The surface that the binder covers is a mixed patch on a DUF3127 domain-containing protein from unclassified Prevotella. Most of it is strand, with an exposed tryptophan at its center and serines, a histidine and an asparagine around it. Arginines lie along the edges, and a short helical stretch contributes an acid and a further arginine. The binder is an 81-residue helical minibinder that lays its first two helices across this patch. All structures and all binding outcomes described here are computed by a structure prediction model; none has been measured in an assay.

Target sequence: MDNLKVKKIMPLQTGVSERGEWKSREVILEEIDERIQYPNQYLVRFTADRVNLVDSIKEGDTVSCHWSSRVREYRTKDGREMAAQELNGWGVKKENV

Starting binder sequence: SSWYYEAIRENLRMLLEEYKDNPDDFDYYIDFLEQMRDAIRQDGLEEEEQREALAMVEAAIALLEQGDDAAFAIIRAFLNQ

In the modelled starting complex, binder helix 1 places W3 against the target's S64, H66, G91, V92 and K93, and Y4 against H66. Further along, N11 lies on R50 and W90 and hydrogen-bonds to the backbone of W90, while M14 rests on D49. E18 also sits near D49, an acid facing an acid. In the loop that follows, D25 forms a salt bridge with the target's R19. Helix 2 adds Y28 over R19, D31 and D38 in salt bridges with R70, and F32, Q35, M36 and A39 around W90. This design is the first baseline. Each candidate changes one or two residues of the current baseline and replaces it only if its predicted binding is better.

The first candidate combines S1->T, in the loop at the binder's N-terminus, with D27->S, at the start of helix 2. Neither original residue holds a lasting contact with the target. Together, S1->T and D27->S are predicted to make binding no different, and the baseline stays as it is. T1 and S27 also remain free of the target, which probably explains why small polar substitutions here have so little effect.

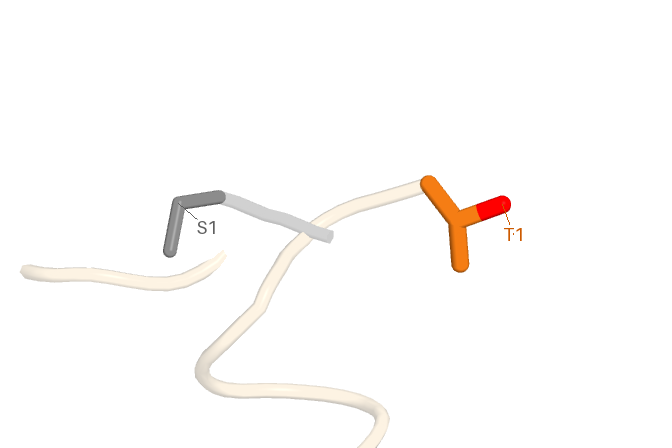
S1->T is shown with the old side chain in gray and the new one in orange; target residues would be blue, but none is close enough to be drawn. Here and below, any dashes link polar atoms that lie close in one sampled model; the discussion ignores those that don't recur across predictions.

The next candidate pairs Y4->L in helix 1 with Q42->N at the end of helix 2. Y4 lies against the target's H66, and Q42 only grazes W67, S68 and S69. Carrying Y4->L and Q42->N, the binder is predicted to be unchanged in binding relative to the baseline, which is kept. L4 still covers H66 and also reaches W90, while N42 loses its light contact. Elsewhere F32 and Q35 leave W90, F32 moves onto R50, and Q35 and D43 gain hydrogen bonds to S68 and H66. The likely reading is that these gains and losses roughly cancel.

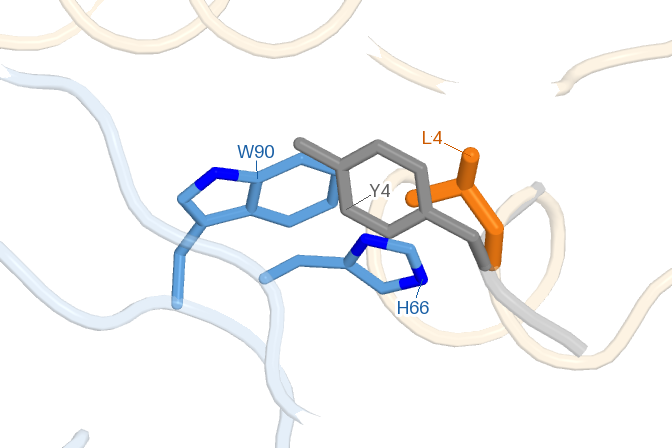
Y4->L is shown beside the target's H66 and W90.

N11->R and A39->L are tested together. N11 in helix 1 touches the target's R50 and W90 and hydrogen-bonds to the W90 backbone; A39 in helix 2 sits against S68 and W90. If the binder is edited by N11->R and A39->L, it is predicted to bind the target less strongly, so neither mutation is carried forward. The model gives no trustworthy placement for this variant, so its new contacts cannot be described. Arginine would bring a positive charge close to R50, and leucine is bulkier than alanine; either could be at fault, and the pair does not separate them.

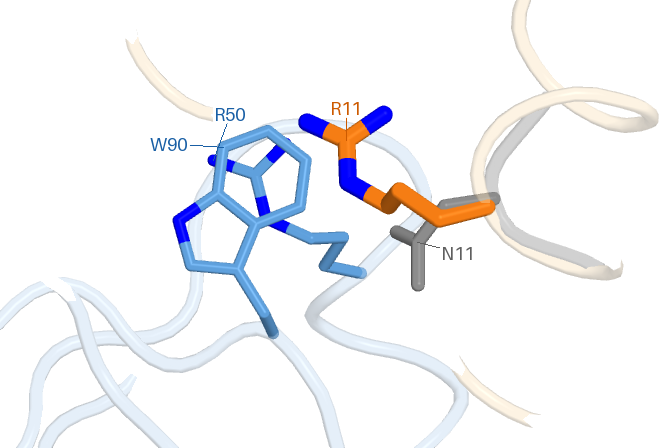
N11->R is shown near the target's R50 and W90, with the variant laid onto the earlier design's pose.

Q35->E changes an amide to an acid of nearly the same size in the middle of helix 2. Q35 lies on the target's R70 and W90. The mutation is predicted to make binding no different, and the baseline keeps its glutamine. E35 hydrogen-bonds to S68 and N88 and rests on N88 and W90, but its contact with R70 is gone. The new polar contacts may simply offset the lost one.

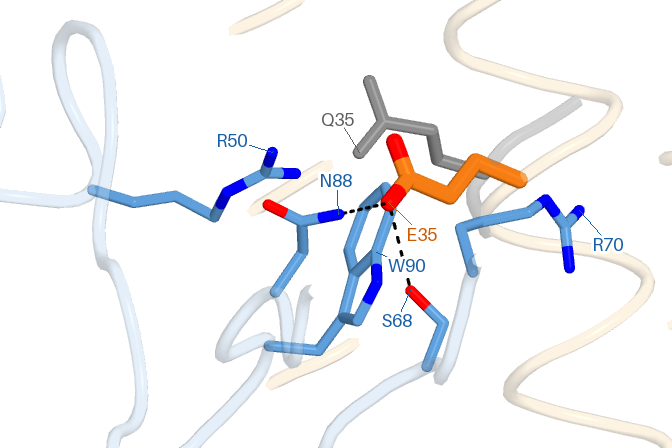
Q35->E is shown among the target's R50, S68, R70, N88 and W90.

M36->I exchanges one hydrophobic side chain for another, branched and more compact, in helix 2. M36 lies against the target's W90. Carrying M36->I, the binder is expected to be unchanged in binding relative to the baseline, which remains in place. I36 no longer holds W90, and N11, F32 and Q35 also withdraw from it, with F32 moving to R50. A7 and I8 of helix 1 take up contact with W90 instead. The tryptophan therefore stays partly covered by nonpolar groups, a plausible reason for the even result.

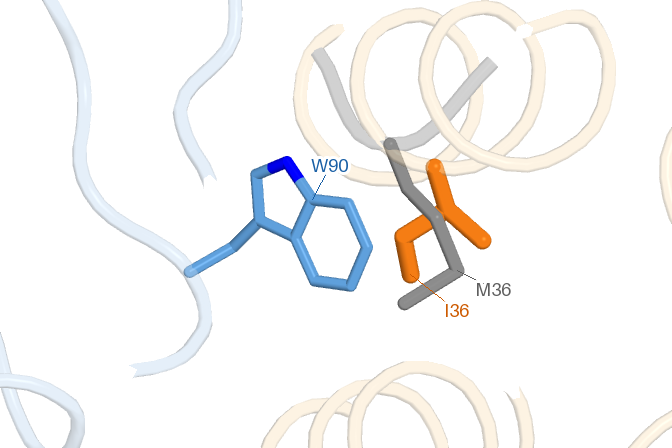
M36->I is shown beside the target's W90.

D21->A removes an acid near the end of helix 1, where D21 makes no lasting contact with the target. If the binder is edited by D21->A, it is predicted to bind the target just as strongly, and the mutation is not adopted. A21 is equally uninvolved, and no other contact changes. The charge at this position appears to matter little to the interface.

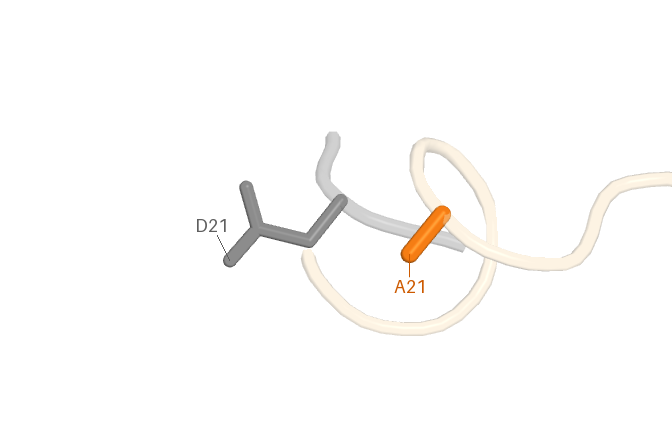
D21->A is shown, with no target residue close enough to be drawn.

D27->E returns to the start of helix 2, this time keeping the negative charge and lengthening the side chain. D27 has no lasting target contact. The mutation is predicted to make binding no different, and the baseline is retained. E27 finds no stable partner either, though Q35 loses its contact with the target's R70. Like the serine tried here earlier, glutamate suggests that this position is tolerant, probably because it stands outside the main contact area.

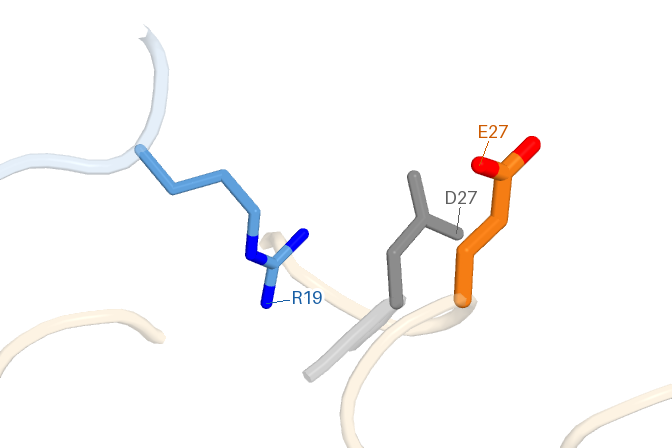
D27->E is shown, with the target's R19 nearby.

M36->S is now combined with Q42->M, both in helix 2. M36 covers the target's W90, while Q42 makes only passing contact with W67, S68 and S69. Carrying M36->S and Q42->M, the binder is predicted to be impaired in binding relative to the baseline, and both mutations are dropped. No reliable pose is available to show what S36 and M42 do. Serine is small and polar and would offer W90 little nonpolar cover, unlike the isoleucine that was tolerated at position 36. That is a reasonable suspicion, but the harm could also come from M42.

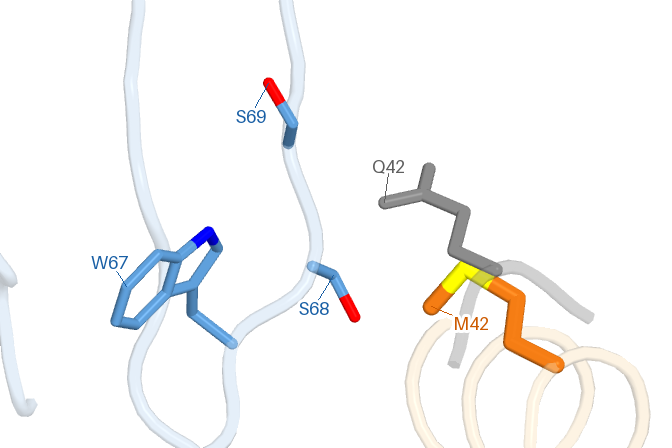
Q42->M is shown near the target's W67, S68 and S69.

D38->E lengthens an acid in helix 2, and R51->Q removes a positive charge from helix 3. D38 forms a salt bridge with the target's R70; R51 has no lasting target contact. If the binder is edited by D38->E and R51->Q, it is predicted to bind the target just as strongly, and the baseline does not change. E38 loses the salt bridge, Q51 stays clear of the target, and Q35 gains a hydrogen bond to S68. D31 still pairs with R70, which may soften the loss at position 38.

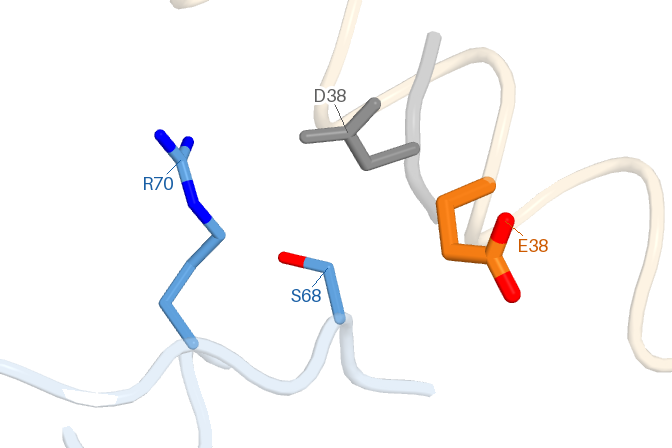
D38->E is shown near the target's S68 and R70.

E18->P and A39->Y come next. E18, in helix 1, has its negative charge close to the target's D49, and A39, in helix 2, lies against S68 and W90. Together, E18->P and A39->Y are predicted to make binding weaker, so both are rejected. The variant's pose is too uncertain for its contacts to be read. Proline tends to disrupt a helix, and tyrosine is far larger than alanine at a close-packed spot. Both are plausible causes, and the result does not choose between them.

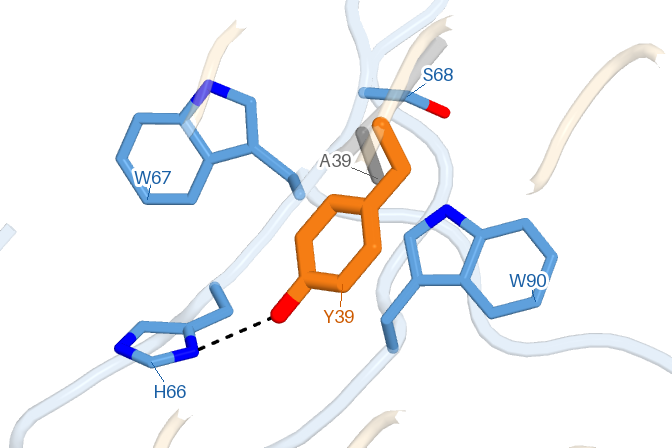
A39->Y is shown near the target's H66, W67, S68 and W90.

M14->S puts a small hydroxyl side chain in place of a long hydrophobic one in helix 1. M14 rests on the target's D49. Carrying M14->S, the binder is predicted to be greatly improved in binding relative to the baseline, and it becomes the new baseline. S14 hydrogen-bonds to D49. Q35 also gains a hydrogen bond to S68, and Q42 gains one to the backbone of W67, while the salt bridge between D31 and R70 is lost. The likely reason is polarity: a hydroxyl suits a charged acid better than a methionine does.

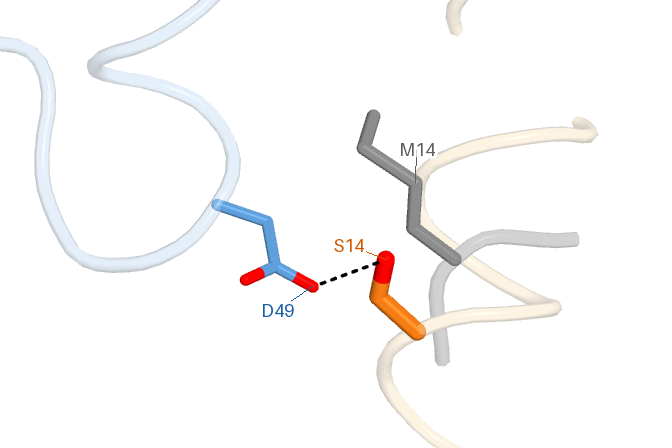
M14->S is shown beside the target's D49.

On this new baseline, Y29->H and D38->P both alter helix 2. Y29 lightly brushes the target's R19, and D38 forms a salt bridge with R70. If the binder is edited by Y29->H and D38->P, it is predicted to bind the target much less strongly, and neither mutation is kept. Again the model offers no dependable pose. Proline within helix 2 would be expected to disturb the helix and would also remove the acid facing R70, so it is the likelier culprit, though the part played by H29 is unresolved.

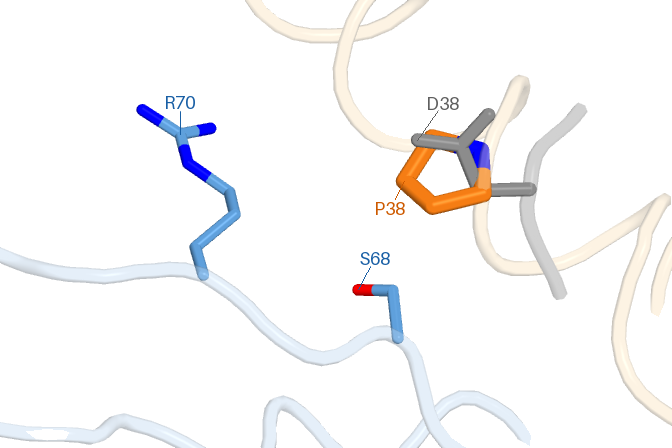
D38->P is shown near the target's S68 and R70.

E47->P introduces a proline near the start of helix 3, where E47 makes no lasting contact with the target. The mutation is predicted to make binding no different, and the baseline keeps E47. P47 is likewise away from the target, and no interface contact shifts. Proline is often tolerated in the first turn of a helix, which may be why it does no harm here.

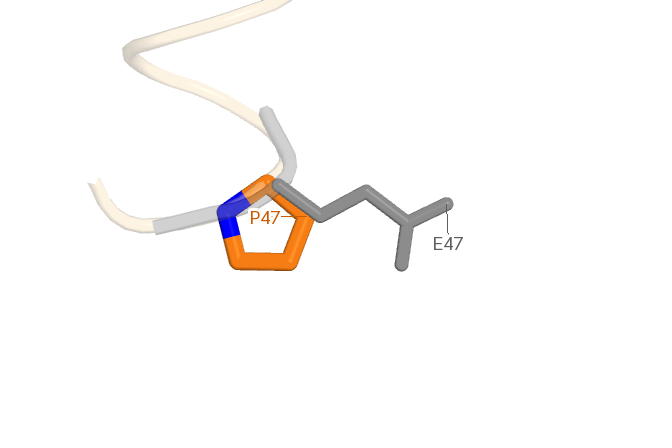
E47->P is shown, with no target residue close enough to be drawn.

E34->A trims an acid in helix 2 that makes only slight contact with the target's R70. Carrying E34->A, the binder is predicted to be unchanged in binding relative to the baseline, which stands. A34 keeps a similarly slight contact with R70. The charge of E34 probably adds little there.

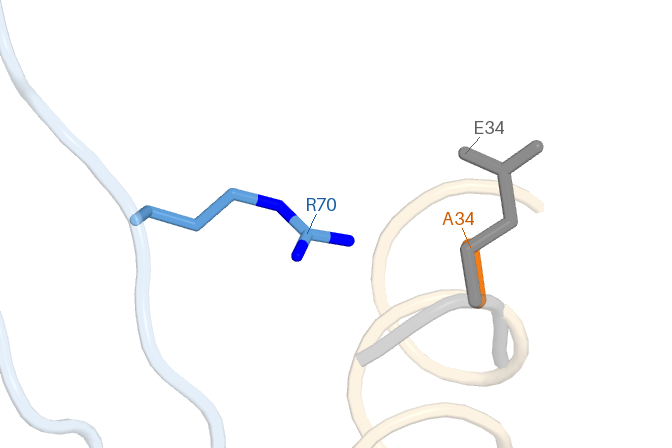
E34->A is shown near the target's R70.

Y4->F removes a hydroxyl from the ring that lies on the target's H66, and E17->R reverses a charge elsewhere in helix 1. E17 has no lasting target contact. If the binder is edited by Y4->F and E17->R, it is predicted to bind the target more strongly, and both mutations enter the baseline. F4 covers H66 and reaches W90, R17 forms a salt bridge with D49, and D31 regains its salt bridge with R70. The attraction between R17 and the acidic D49 is a likely contributor, but the share due to F4 cannot be separated from it.

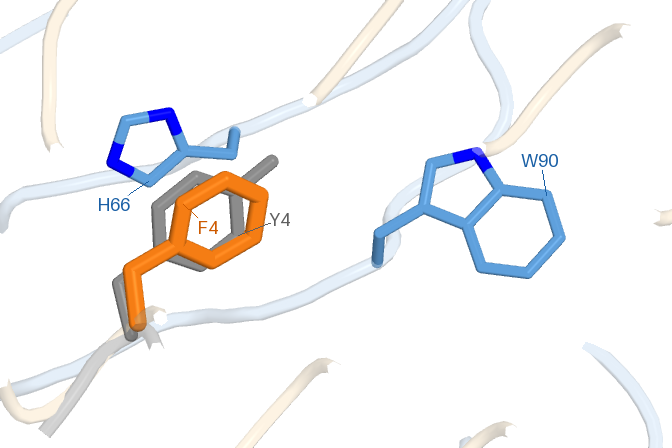
Y4->F is shown beside the target's H66 and W90.

Q35->E is tried again, now on a baseline containing F4, S14 and R17. Here Q35 hydrogen-bonds to the target's S68 and N88 and also lies against S68, R70 and W90. The mutation is predicted to make binding weaker, and glutamine stays. E35 keeps both hydrogen bonds and its contacts with R70 and W90, while A39 newly touches S68. However, N22 leaves R19, and D31 loses its salt bridge with R70. An added acid may disturb the charge balance around R70; in the original background the same mutation brought no gain either.

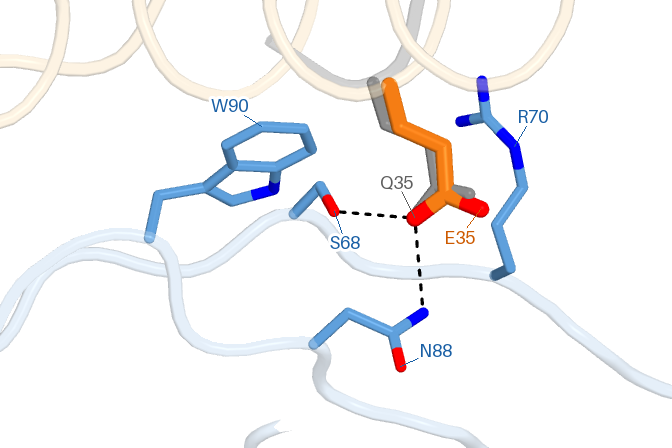
Q35->E is shown among the target's S68, R70, N88 and W90.

S14->M restores the original methionine in the current background. S14 hydrogen-bonds to the target's D49. Carrying S14->M, the binder is predicted to be impaired in binding relative to the baseline, so serine is retained. M14 spreads over A48, D49 and R50, but the hydrogen bond is gone, and E18 loses its salt bridge with R19. More surface is touched, yet a hydrophobic chain is probably a poor match for the charged groups here, in line with the opposite exchange made earlier.

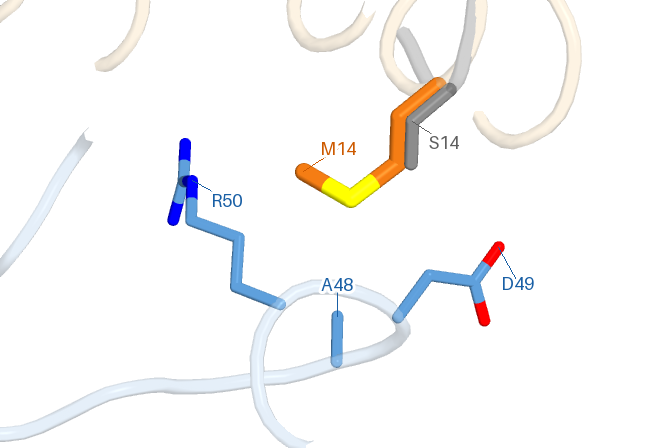
S14->M is shown near the target's A48, D49 and R50.

E10->K reverses a charge in helix 1 at a residue with no lasting target contact. If the binder is edited by E10->K, it is predicted to bind the target less strongly, and E10 is kept. K10 is also clear of the target, and no other contact changes, so the contacts do not explain the loss.

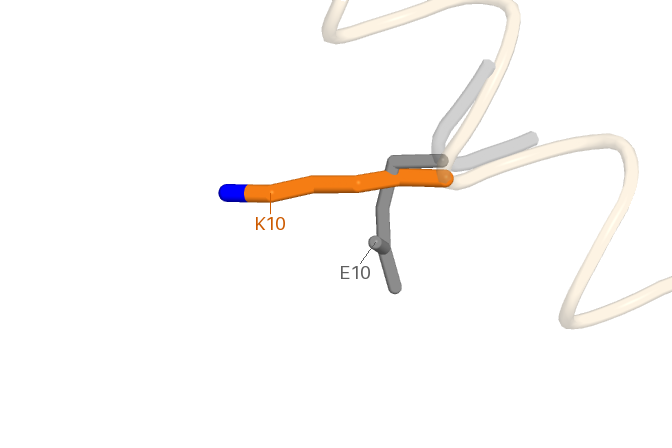
E10->K is shown, with no target residue close enough to be drawn.

D43->G, in the loop after helix 2, is paired with E47->P, the helix 3 mutation seen before. The backbone of D43 hydrogen-bonds to the target's H66, while E47 has no lasting contact. Together, D43->G and E47->P are predicted to make binding stronger, and both join the baseline. G43 stays near H66 but without the hydrogen bond, and P47 remains away from the target. The contacts do not account for the gain. Glycine may suit the loop because of its flexibility. E47->P alone changed nothing in an earlier background, which points toward D43->G or the combination without settling the matter.

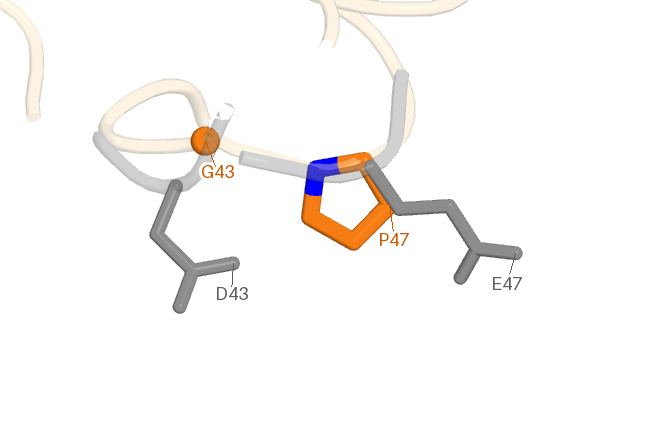
D43->G and E47->P are shown, with no target residue close enough to be drawn.

This candidate is the overall best, with predicted binding far stronger than that of the starting design. It carries Y4->F, M14->S, E17->R, D43->G and E47->P.

Final binder sequence: SSWFYEAIRENLRSLLREYKDNPDDFDYYIDFLEQMRDAIRQGGLEPEEQREALAMVEAAIALLEQGDDAAFAIIRAFLNQ

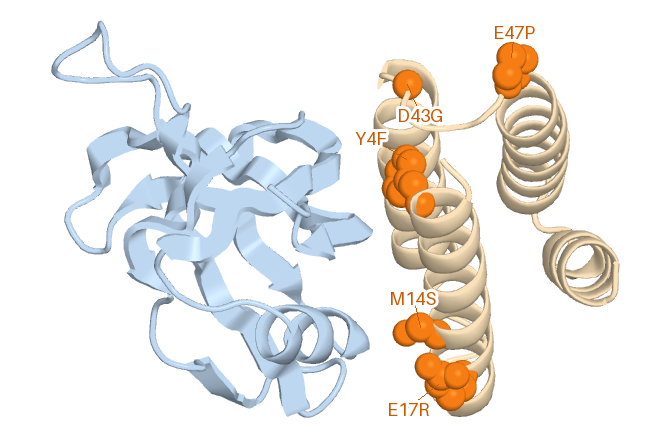
The whole final complex has the target in pale blue and the binder in pale orange, with the side chains that differ from the start as orange spheres.

The predictions favor a binder that matches each part of this patch in kind. At the center, the target's W90 wants close nonpolar cover, which F32, M36 and A39 supply in the final model. Isoleucine is tolerated at position 36, while serine there is suspect only as part of a pair. Position 39 is best left small, since leucine and tyrosine both appear in weakened candidates, though never alone. W3, never varied, supplies a broad aromatic contact over S64, H66, G91, V92 and K93. Position 4 needs a hydrophobic or aromatic side chain over H66: tyrosine, leucine and phenylalanine all make that contact, and phenylalanine belongs to an improved pair.

The clearest lesson is at position 14, where a small hydroxyl side chain facing the target's D49 is favored over methionine in both directions of exchange. A basic residue at position 17 also suits D49, although its benefit was seen only together with F4. N11 is worth keeping for its contacts with R50 and W90; arginine there is doubtful, but was not tested alone. At position 35, neutral glutamine is the safer choice beside S68, N88, R70 and W90, because glutamate goes from harmless to harmful as the background changes.

Acids suit the arginine edges: D25 and E18 pair with R19 in the final model, and D31 and D38 with R70. Glutamate at position 38 loses its pairing without a predicted penalty, alongside R51->Q, so that single salt bridge is not indispensable. Prolines inside helices 1 and 2 are best avoided, since both occur in weakened pairs, whereas proline near the start of helix 3 is tolerated. Glycine at position 43 is promising but unproven by itself. Finally, distance from the target is no guarantee of neutrality: positions 21 and 27 accept change, but reversing the charge at position 10 is predicted to cost binding.